# Redesigning a minibinder against glutaredoxin

The target is glutaredoxin from a Candidatus Helarchaeota archaeon.

Target sequence: MEPKTVSGNIQKHDVMLYTISTCIWCVRLKNKLKNRDIQYKYIDIDLIPHKEKERIKRQLREVKSRLAFPMMFVDDSFIPNMETDQKIEELVRDGNDV

Starting binder: NVSRELIEEAAELATAAHLLYSDFMKKYGKKGELYREIRRLVKKAEKLIEDALKSSDEEYFRKKLEEYRKEYEDLQRRVKELQ

The predicted pose of the binder on its target:
């Protein structure tokens, strides 16, 4: 399953989200990234085939035993939900230094 | 502030409720009493998180979380019975 890409000018780091399409916290995170012009990829796990969804859930449980979406990864490193705002500020600062 | 563990547990419940909601809509459509009950639980779980983030009343929110977990389990069982 290939993730969807939302274009943005800030691209120094790989930003990957796992989300539920109707979850308000997931929508808010997508909007924060888009409003800051950060390119990111995502999979709405509720919109993919059931077998793929279950596989991804198992993989994500290896990173974090409690599945709580959205889940954000930067350069393959998991970013806890309480740290996403700070990470977004870091991505913006890093992206604007050029 | 309430503990990070409480927030994580509430977020886990909200995620589970959202997945049940999505699975129900795909199989049975956006209609019926069970649909409305699942949607209501989703909204309650989201509000619980927002309210808990603004509070230090750990015991109150742990009780609400347990109440909503029981609702989730009941709804999940009732959806399974439709199979």
């Amino acid at each position: 399953m290939e993730p969807k890409t939302v274009s943005g000018n800030i691209q120094k780091h790989d930003v990957m989200l796992y989300t539920i399409s109707t979850c308000i916290w997931c929508v808010r995170l997508k909007n924060k990234l888009k409003n800051r012009d950060i390119q990111y990829k995502y999979i709405d796990i509720d919109l993919i085939p059931h077998k793929e969804k279950e596989r991804i859930k198992r993989q994500l449980r290896e990173v974090k035993s409690r599945l709580a979406f959205p889940m954000m990864f930067v350069d393959d490193s998991f970013i806890p939900n309480m740290e996403t705002d700070q990470k977004i500020e870091e991505l913006v600062r890093d992206g604007n230094d050029v | 502030n309430v503990s990070r563990e409480l927030i994580e547990e509430a977020a886990e419940l909200a995620t589970a409720a959202h997945l049940l909601y999505s699975d129900f809509m795909k199989k049975y459509g956006k209609k019926g009493e069970l649909y409305r009950e699942i949607r209501r639980l989703v909204k309650k779980a989201e509000k619980l998180i927002e309210d808990a983030l603004k509070s230090s009343d750990e015991e109150y929110f742990r009780k609400k979380l347990e109440e909503y977990r029981k609702e989730y389990e009941d709804l999940q069982r009732r959806v399974k019975e439709l199979q």

All structures and binding outcomes here are computed predictions, with no experiment behind them.

## Round 1: R4K + E9D

On the binder's first helix, R4 rests against target M82 and E9 against target R66. The variant is predicted to match the starting design, which remains the current lead. K4 only grazes M82, while D9 forms a salt bridge with R66, so a small loss and a small gain may cancel.

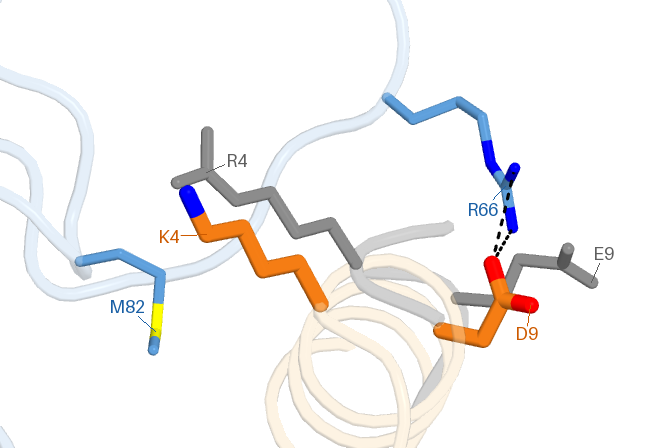
R4K and E9D near target M82 and R66, with old side chains gray, new ones orange and target residues blue. The close-ups each come from a single predicted structure, whose polar contacts are dashed; the description keeps to bonds found in a majority of the models.

## Round 2: T15Y + E50D

Binder T15 lies against target loop residues L67, A68 and F69, hydrogen-bonding to the F69 backbone. On the second helix, E50 touches target W25 and pairs with R28. This variant is expected to bind far more weakly than the current lead. No reliable complex emerges. Tyrosine may crowd the loop, or aspartate may fall short of R28.

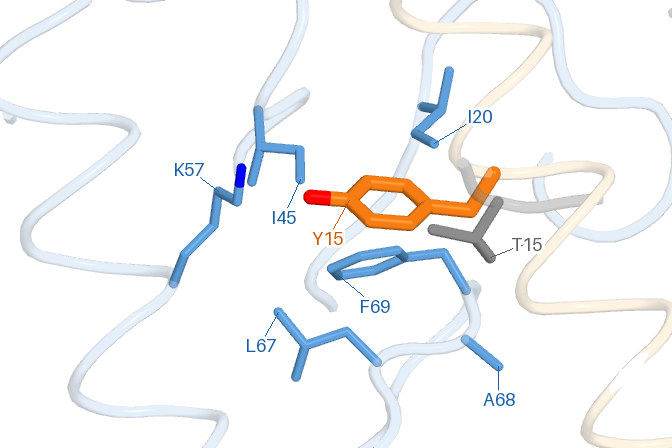
T15Y beside target L67, A68 and F69.

## Round 3: A14V

Binder A14, on the first helix, has no consistent contact with the target. Modelled in complex, the variant seems a weaker binder. V14 reaches target W25, but binder T15 loses L67 and A68, and binder E46 loses its hydrogen bond to the target I24 backbone. The added bulk probably shifts how the binder sits.

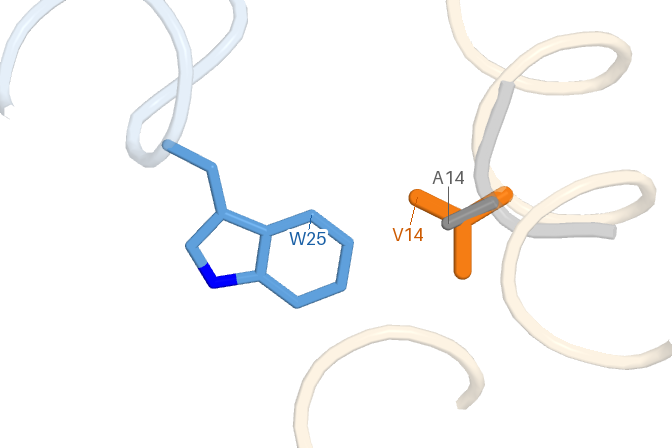
A14V beside target W25.

## Round 4: E12D + L19R

Binder E12 lies along target R66 and forms a salt bridge with it, while L19 nestles against target I20 and I45. If both mutations are made, predicted binding is much worse. The model finds no convincing placement. Putting a charge against two isoleucines is a plausible cause, though the shorter acid at 12 could contribute.

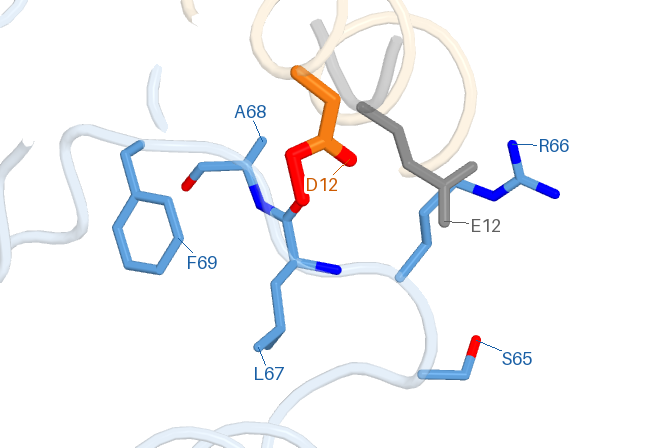
E12D near target R66, L67 and A68.

## Round 5: H18F + S22K

Binder H18 contacts target I20 and C23, and S22, a helical turn away, just brushes target D46. Swapping in this pair is expected to leave a far weaker binder. F18 keeps the histidine's partners, and K22 gains a salt bridge to target D46 and a hydrogen bond to T22. However, binder L19 loses I45 and binder E46 loses its bond to I24, suggesting that the larger side chains displace their neighbours.

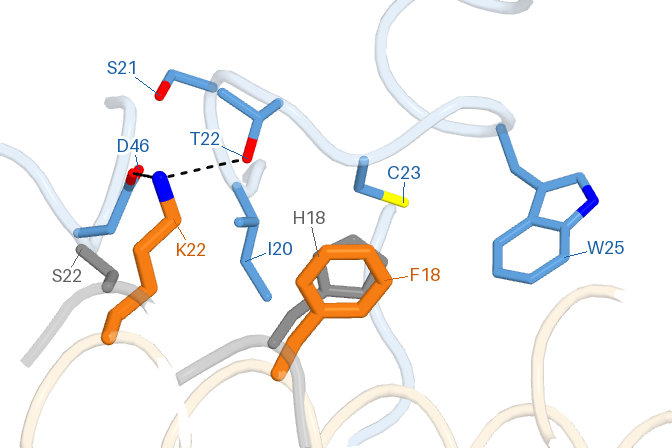
H18F and S22K among target I20, T22, C23 and D46.

## Round 6: E9Q + T15S + H18N

Along the binder's first helix, E9 touches target R66, T15 meets the L67 to F69 loop, and H18 meets I20 and C23. By the model's reckoning, this variant binds more strongly, and it becomes the current lead.

Q9 still touches R66, and S15 gives up packing but retains the bond to the F69 backbone. N18 keeps I20 and C23 and adds a hydrogen bond to target T22, while binder L19 and S22 both engage target D46. Smaller polar side chains may let the helix settle closer, although no single mutation can be credited.

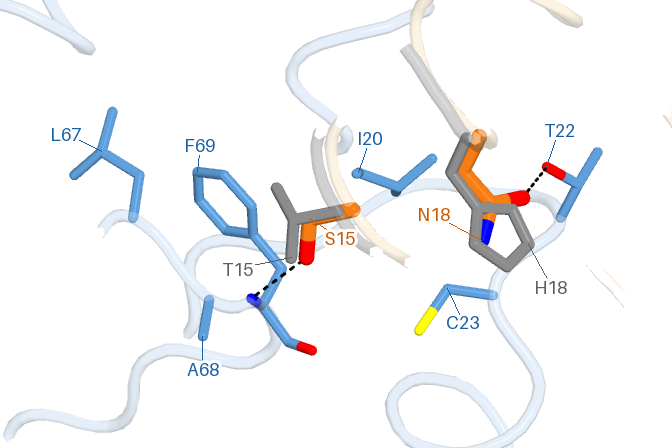
T15S and H18N near target I20, T22, C23 and F69.

## Round 7: L53I

Binder L53, on the second helix, lightly touches target W25 and M82. The isoleucine version is predicted to bind about as well as the current lead, which stays. I53 grazes only W25, and such marginal contacts probably contribute little either way.

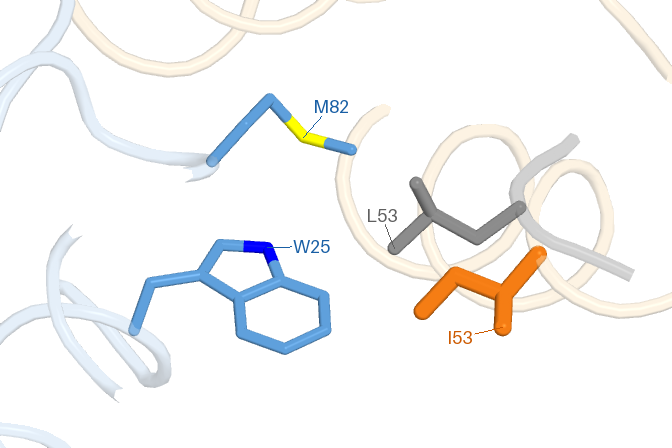
L53I near target W25 and M82.

## Round 8: S15Y

Binder S15 hydrogen-bonds to the backbone of target F69. The S15Y variant is predicted to show far weaker binding. As in round 2, no credible complex forms, and this time tyrosine alone is responsible. Serine and threonine can place a hydroxyl against the loop, where an aromatic ring apparently has no room.

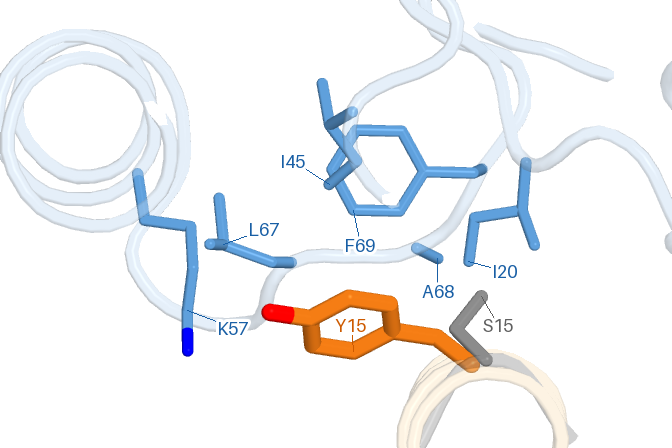
S15Y beside target L67, A68 and F69.

## Round 9: L19I + Y21F + S22G

Binder L19 contacts target I20, I45 and D46, Y21 skims target T22, and S22 hydrogen-bonds to D46. In the modelled complex, the variant appears to be a much weaker binder. I19 retains only I20, and neither F21 nor G22 holds a lasting contact. Removing both hydroxyls and reshaping position 19 likely loosens this whole stretch.

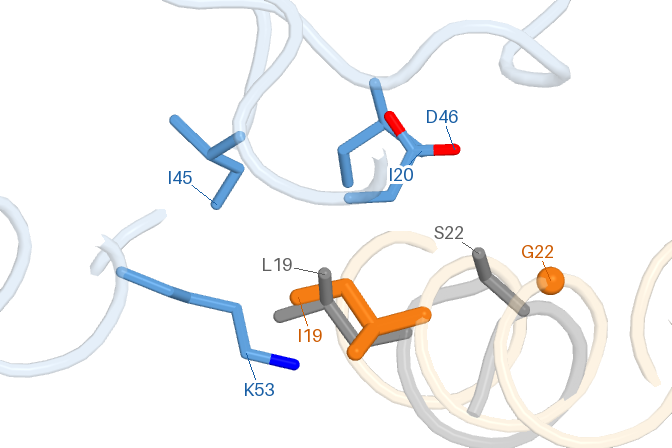
L19I and S22G near target I20, I45 and D46.

## Round 10: Y21R + E46I

Binder Y21 sits at the edge of target T22, and E46, on the second helix, touches target I24 and hydrogen-bonds to its backbone. With these mutations, the binder is expected to bind far worse. R21 bonds to T22 and I46 touches W25, but the I24 bond disappears, as does binder E50's packing on W25. Isoleucine's side chain cannot hydrogen-bond, which may explain part of the drop.

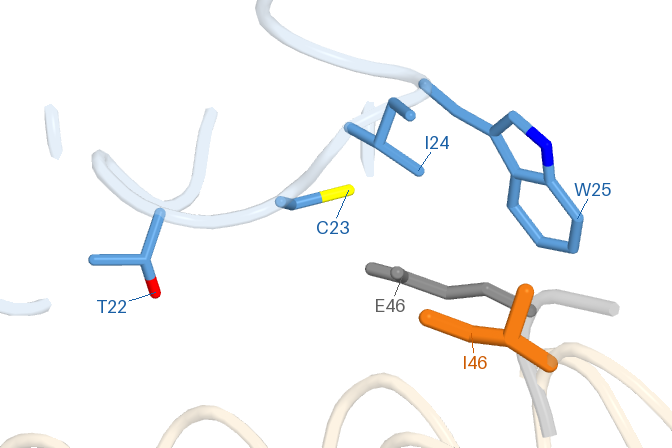
E46I beside target I24 and W25.

## Round 11: L19F

Binder L19 sits against target I20, I45 and D46. Swapping in phenylalanine gives a stronger predicted binder, which becomes the current lead. F19 keeps all three partners and extends to target K57 and F69. Elsewhere, binder Y21 settles onto T22 and binder E46 onto W25. The broad ring probably fills a largely hydrophobic patch that leucine only partly covers.

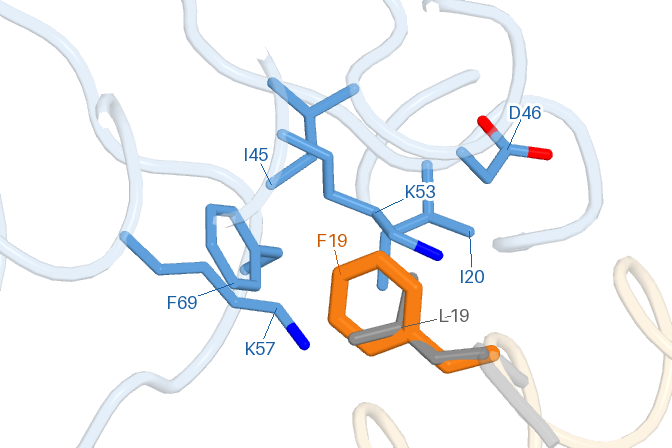
L19F among target I20, I45, D46, K57 and F69.

## Round 12: E12L + E46D

Binder E12 forms a salt bridge with target R66, and binder E46 contacts target I24 and W25, bonding to the I24 backbone. The model rates this variant about equal in binding, so the current lead stands. L12 trades the salt bridge for packing across R66, L67 and A68. The binder's new D46 keeps both neighbours and makes a backbone hydrogen bond with W25 instead. Each position seems to replace what it loses.

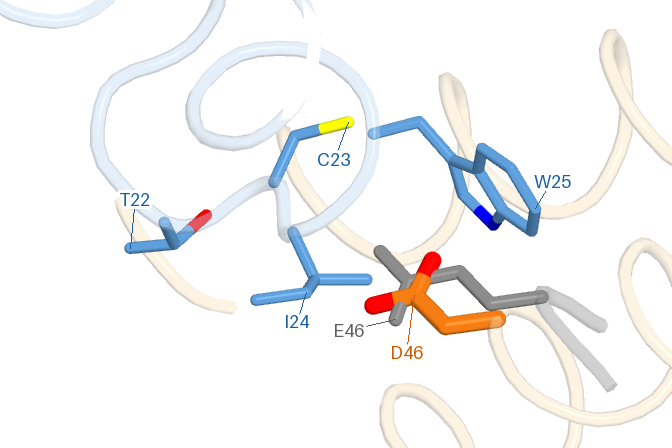
Binder E46D beside target I24 and W25.

## Round 13: F19I

Binder F19 spans target I20, I45, D46, K57 and F69. With isoleucine there, the binder is predicted to fall far short of the current lead. I19 touches only I20, as in round 9. Being hydrophobic is evidently not enough: isoleucine branches close to the backbone and seems to lack the reach of leucine or phenylalanine.

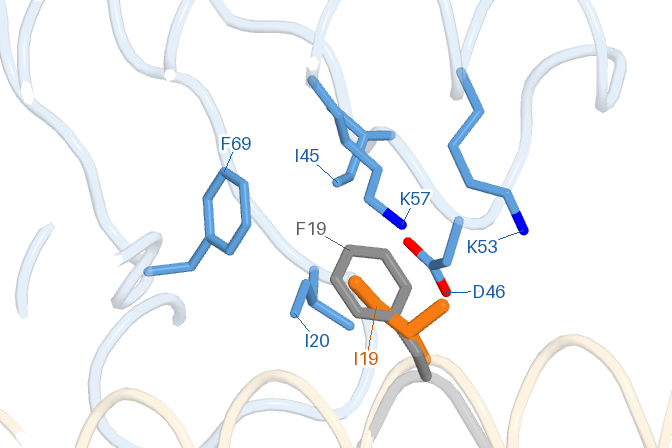
F19I among target I20, I45, D46, K57 and F69.

## Round 14: E12A + K26E

Binder E12 pairs with target R66, while K26, further along the first helix, hydrogen-bonds to the backbone of target D46. This variant is expected to bind much more weakly. A12 still touches R66 but offers neither a charge nor leucine's wider packing. E26 loses its hold on the target and may be repelled by the acidic D46. Either mutation could account for the loss.

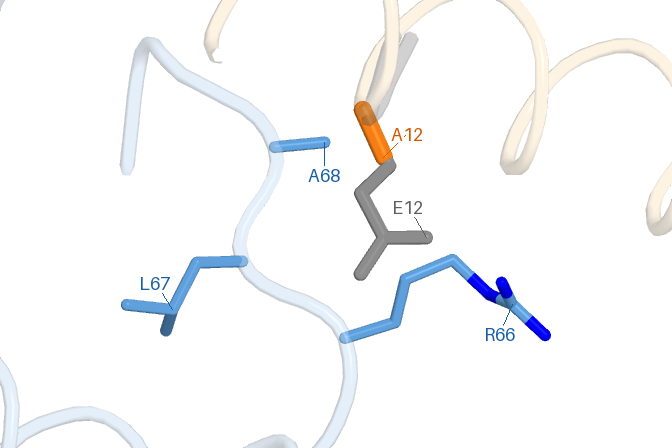
E12A near target R66, L67 and A68.

## Round 15: E5D + E8D

Near the binder's N-terminus, E5 and E8 form salt bridges with target R66 and K64, respectively. Modelled with the target, the variant seems no different as a binder, and the current lead is kept. Both bridges survive, and D8 also touches R66. The target's long, flexible basic side chains can probably adjust to shorter acids.

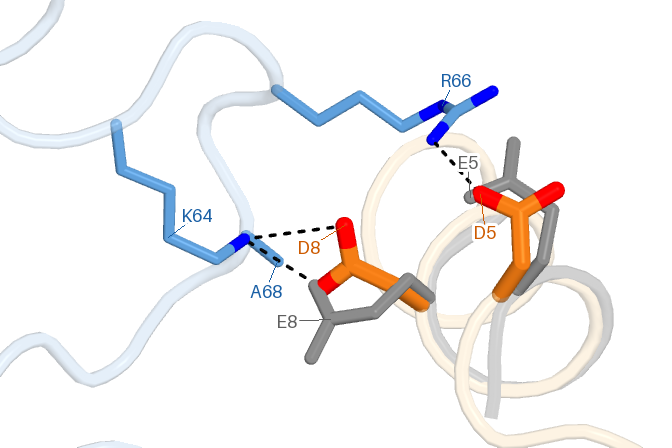
E5D and E8D near target R66 and K64.

## Round 16: A11G + I49L

Binder A11, on the first helix, grazes target A68, and I49, on the second, leans on target W25. If both are changed, the binder is predicted to bind better, making this the current lead. G11 and L49 keep the same partners, while binder N18 gains a backbone hydrogen bond with target T22. A subtly closer fit is possible, but the contacts do not reveal which mutation helps.

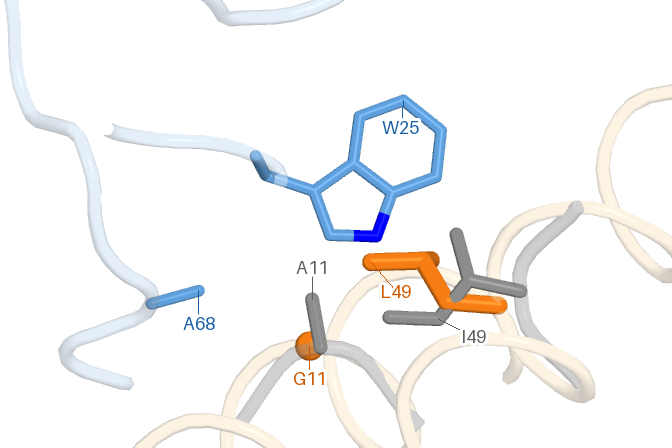
A11G and I49L beside target A68 and W25.

## Round 17: Q9M + N18D + L49A

Binder Q9 touches target R66, L49 touches W25, and N18 contacts I20, T22 and C23, hydrogen-bonding to T22. Swapping in all three is expected to weaken binding. M9 and A49 keep their partners, but D18 loses its packing and backbone bond with T22, and binder E46 lets go of I24. The new charge at 18 or the smaller side chain at 49 may unsettle this region.

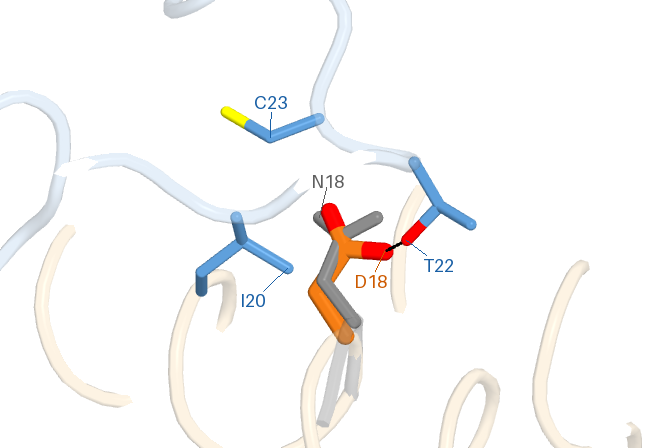
N18D among target I20, T22 and C23.

## Round 18: S22N

Binder S22 sits against target D46 and hydrogen-bonds to it. By the model's reckoning, the asparagine variant is a far weaker binder. N22 bonds to both D46 and T22 of the target, yet binder N18 loses its backbone bond with T22. The contacts alone hardly explain so large a drop, though the space may only suit a small side chain.

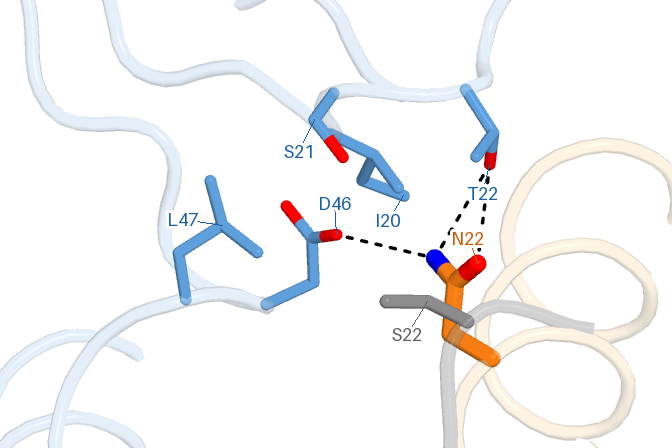
Binder S22N near target T22 and D46.

## Round 19: E12P + E46Y

Binder E12 pairs with target R66, and binder E46 holds target I24 and W25. The variant is predicted to bind far less well than the current lead. P12 touches R66, L67 and A68, and Y46 keeps the I24 bond while reaching C23. However, binder E5 and Q9 lose R66, and E50 no longer packs against W25. Proline probably distorts the first helix, and tyrosine may crowd the second.

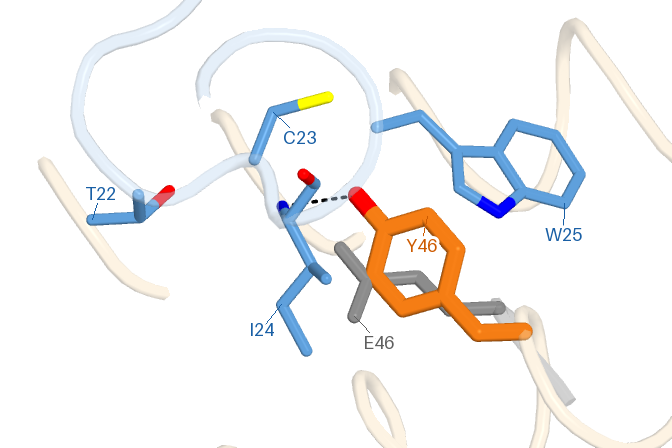
E46Y beside target C23, I24 and W25.

## The final design

The best design comes from round 16 and carries E9Q + A11G + T15S + H18N + L19F + I49L. Its interface is modelled with confidence, and its predicted binding is far better than the starting design's.

Final binder: NVSRELIEQAGELASAANFLYSDFMKKYGKKGELYREIRRLVKKAEKLLEDALKSSDEEYFRKKLEEYRKEYEDLQRRVKELQ

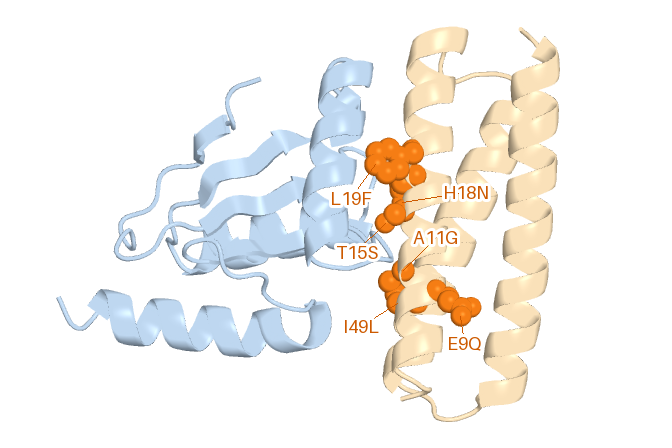
The final complex, with the target pale blue, the binder pale orange and the mutated side chains as orange spheres.

## What this target wants

The predictions favor a large aromatic anchor at binder position 19, where phenylalanine covers target I20, I45 and F69. Around it, they favor compact polar residues: serine at 15 for the F69 backbone, asparagine at 18 for T22, and serine at 22 for target D46. Lysine at 26 also holds D46, through its backbone.

On the binder's second helix, the preferred designs have an acid at 46 beside target I24 and W25, leucine at 49 against W25, and glutamate at 50 facing R28. At the other end of the interface, either acid serves at binder positions 5 and 8, opposite target R66 and K64. Position 12 appears to accept a salt bridge or leucine's packing.

The predictions argue against valine at 14, tyrosine at 15, isoleucine at 19 and asparagine at 22. Arginine at 19, glutamate at 26, proline at 12, and isoleucine or tyrosine at 46 are also suspect, though each appears only alongside other mutations. Throughout, a new contact is worth little if it dislodges the ones around it.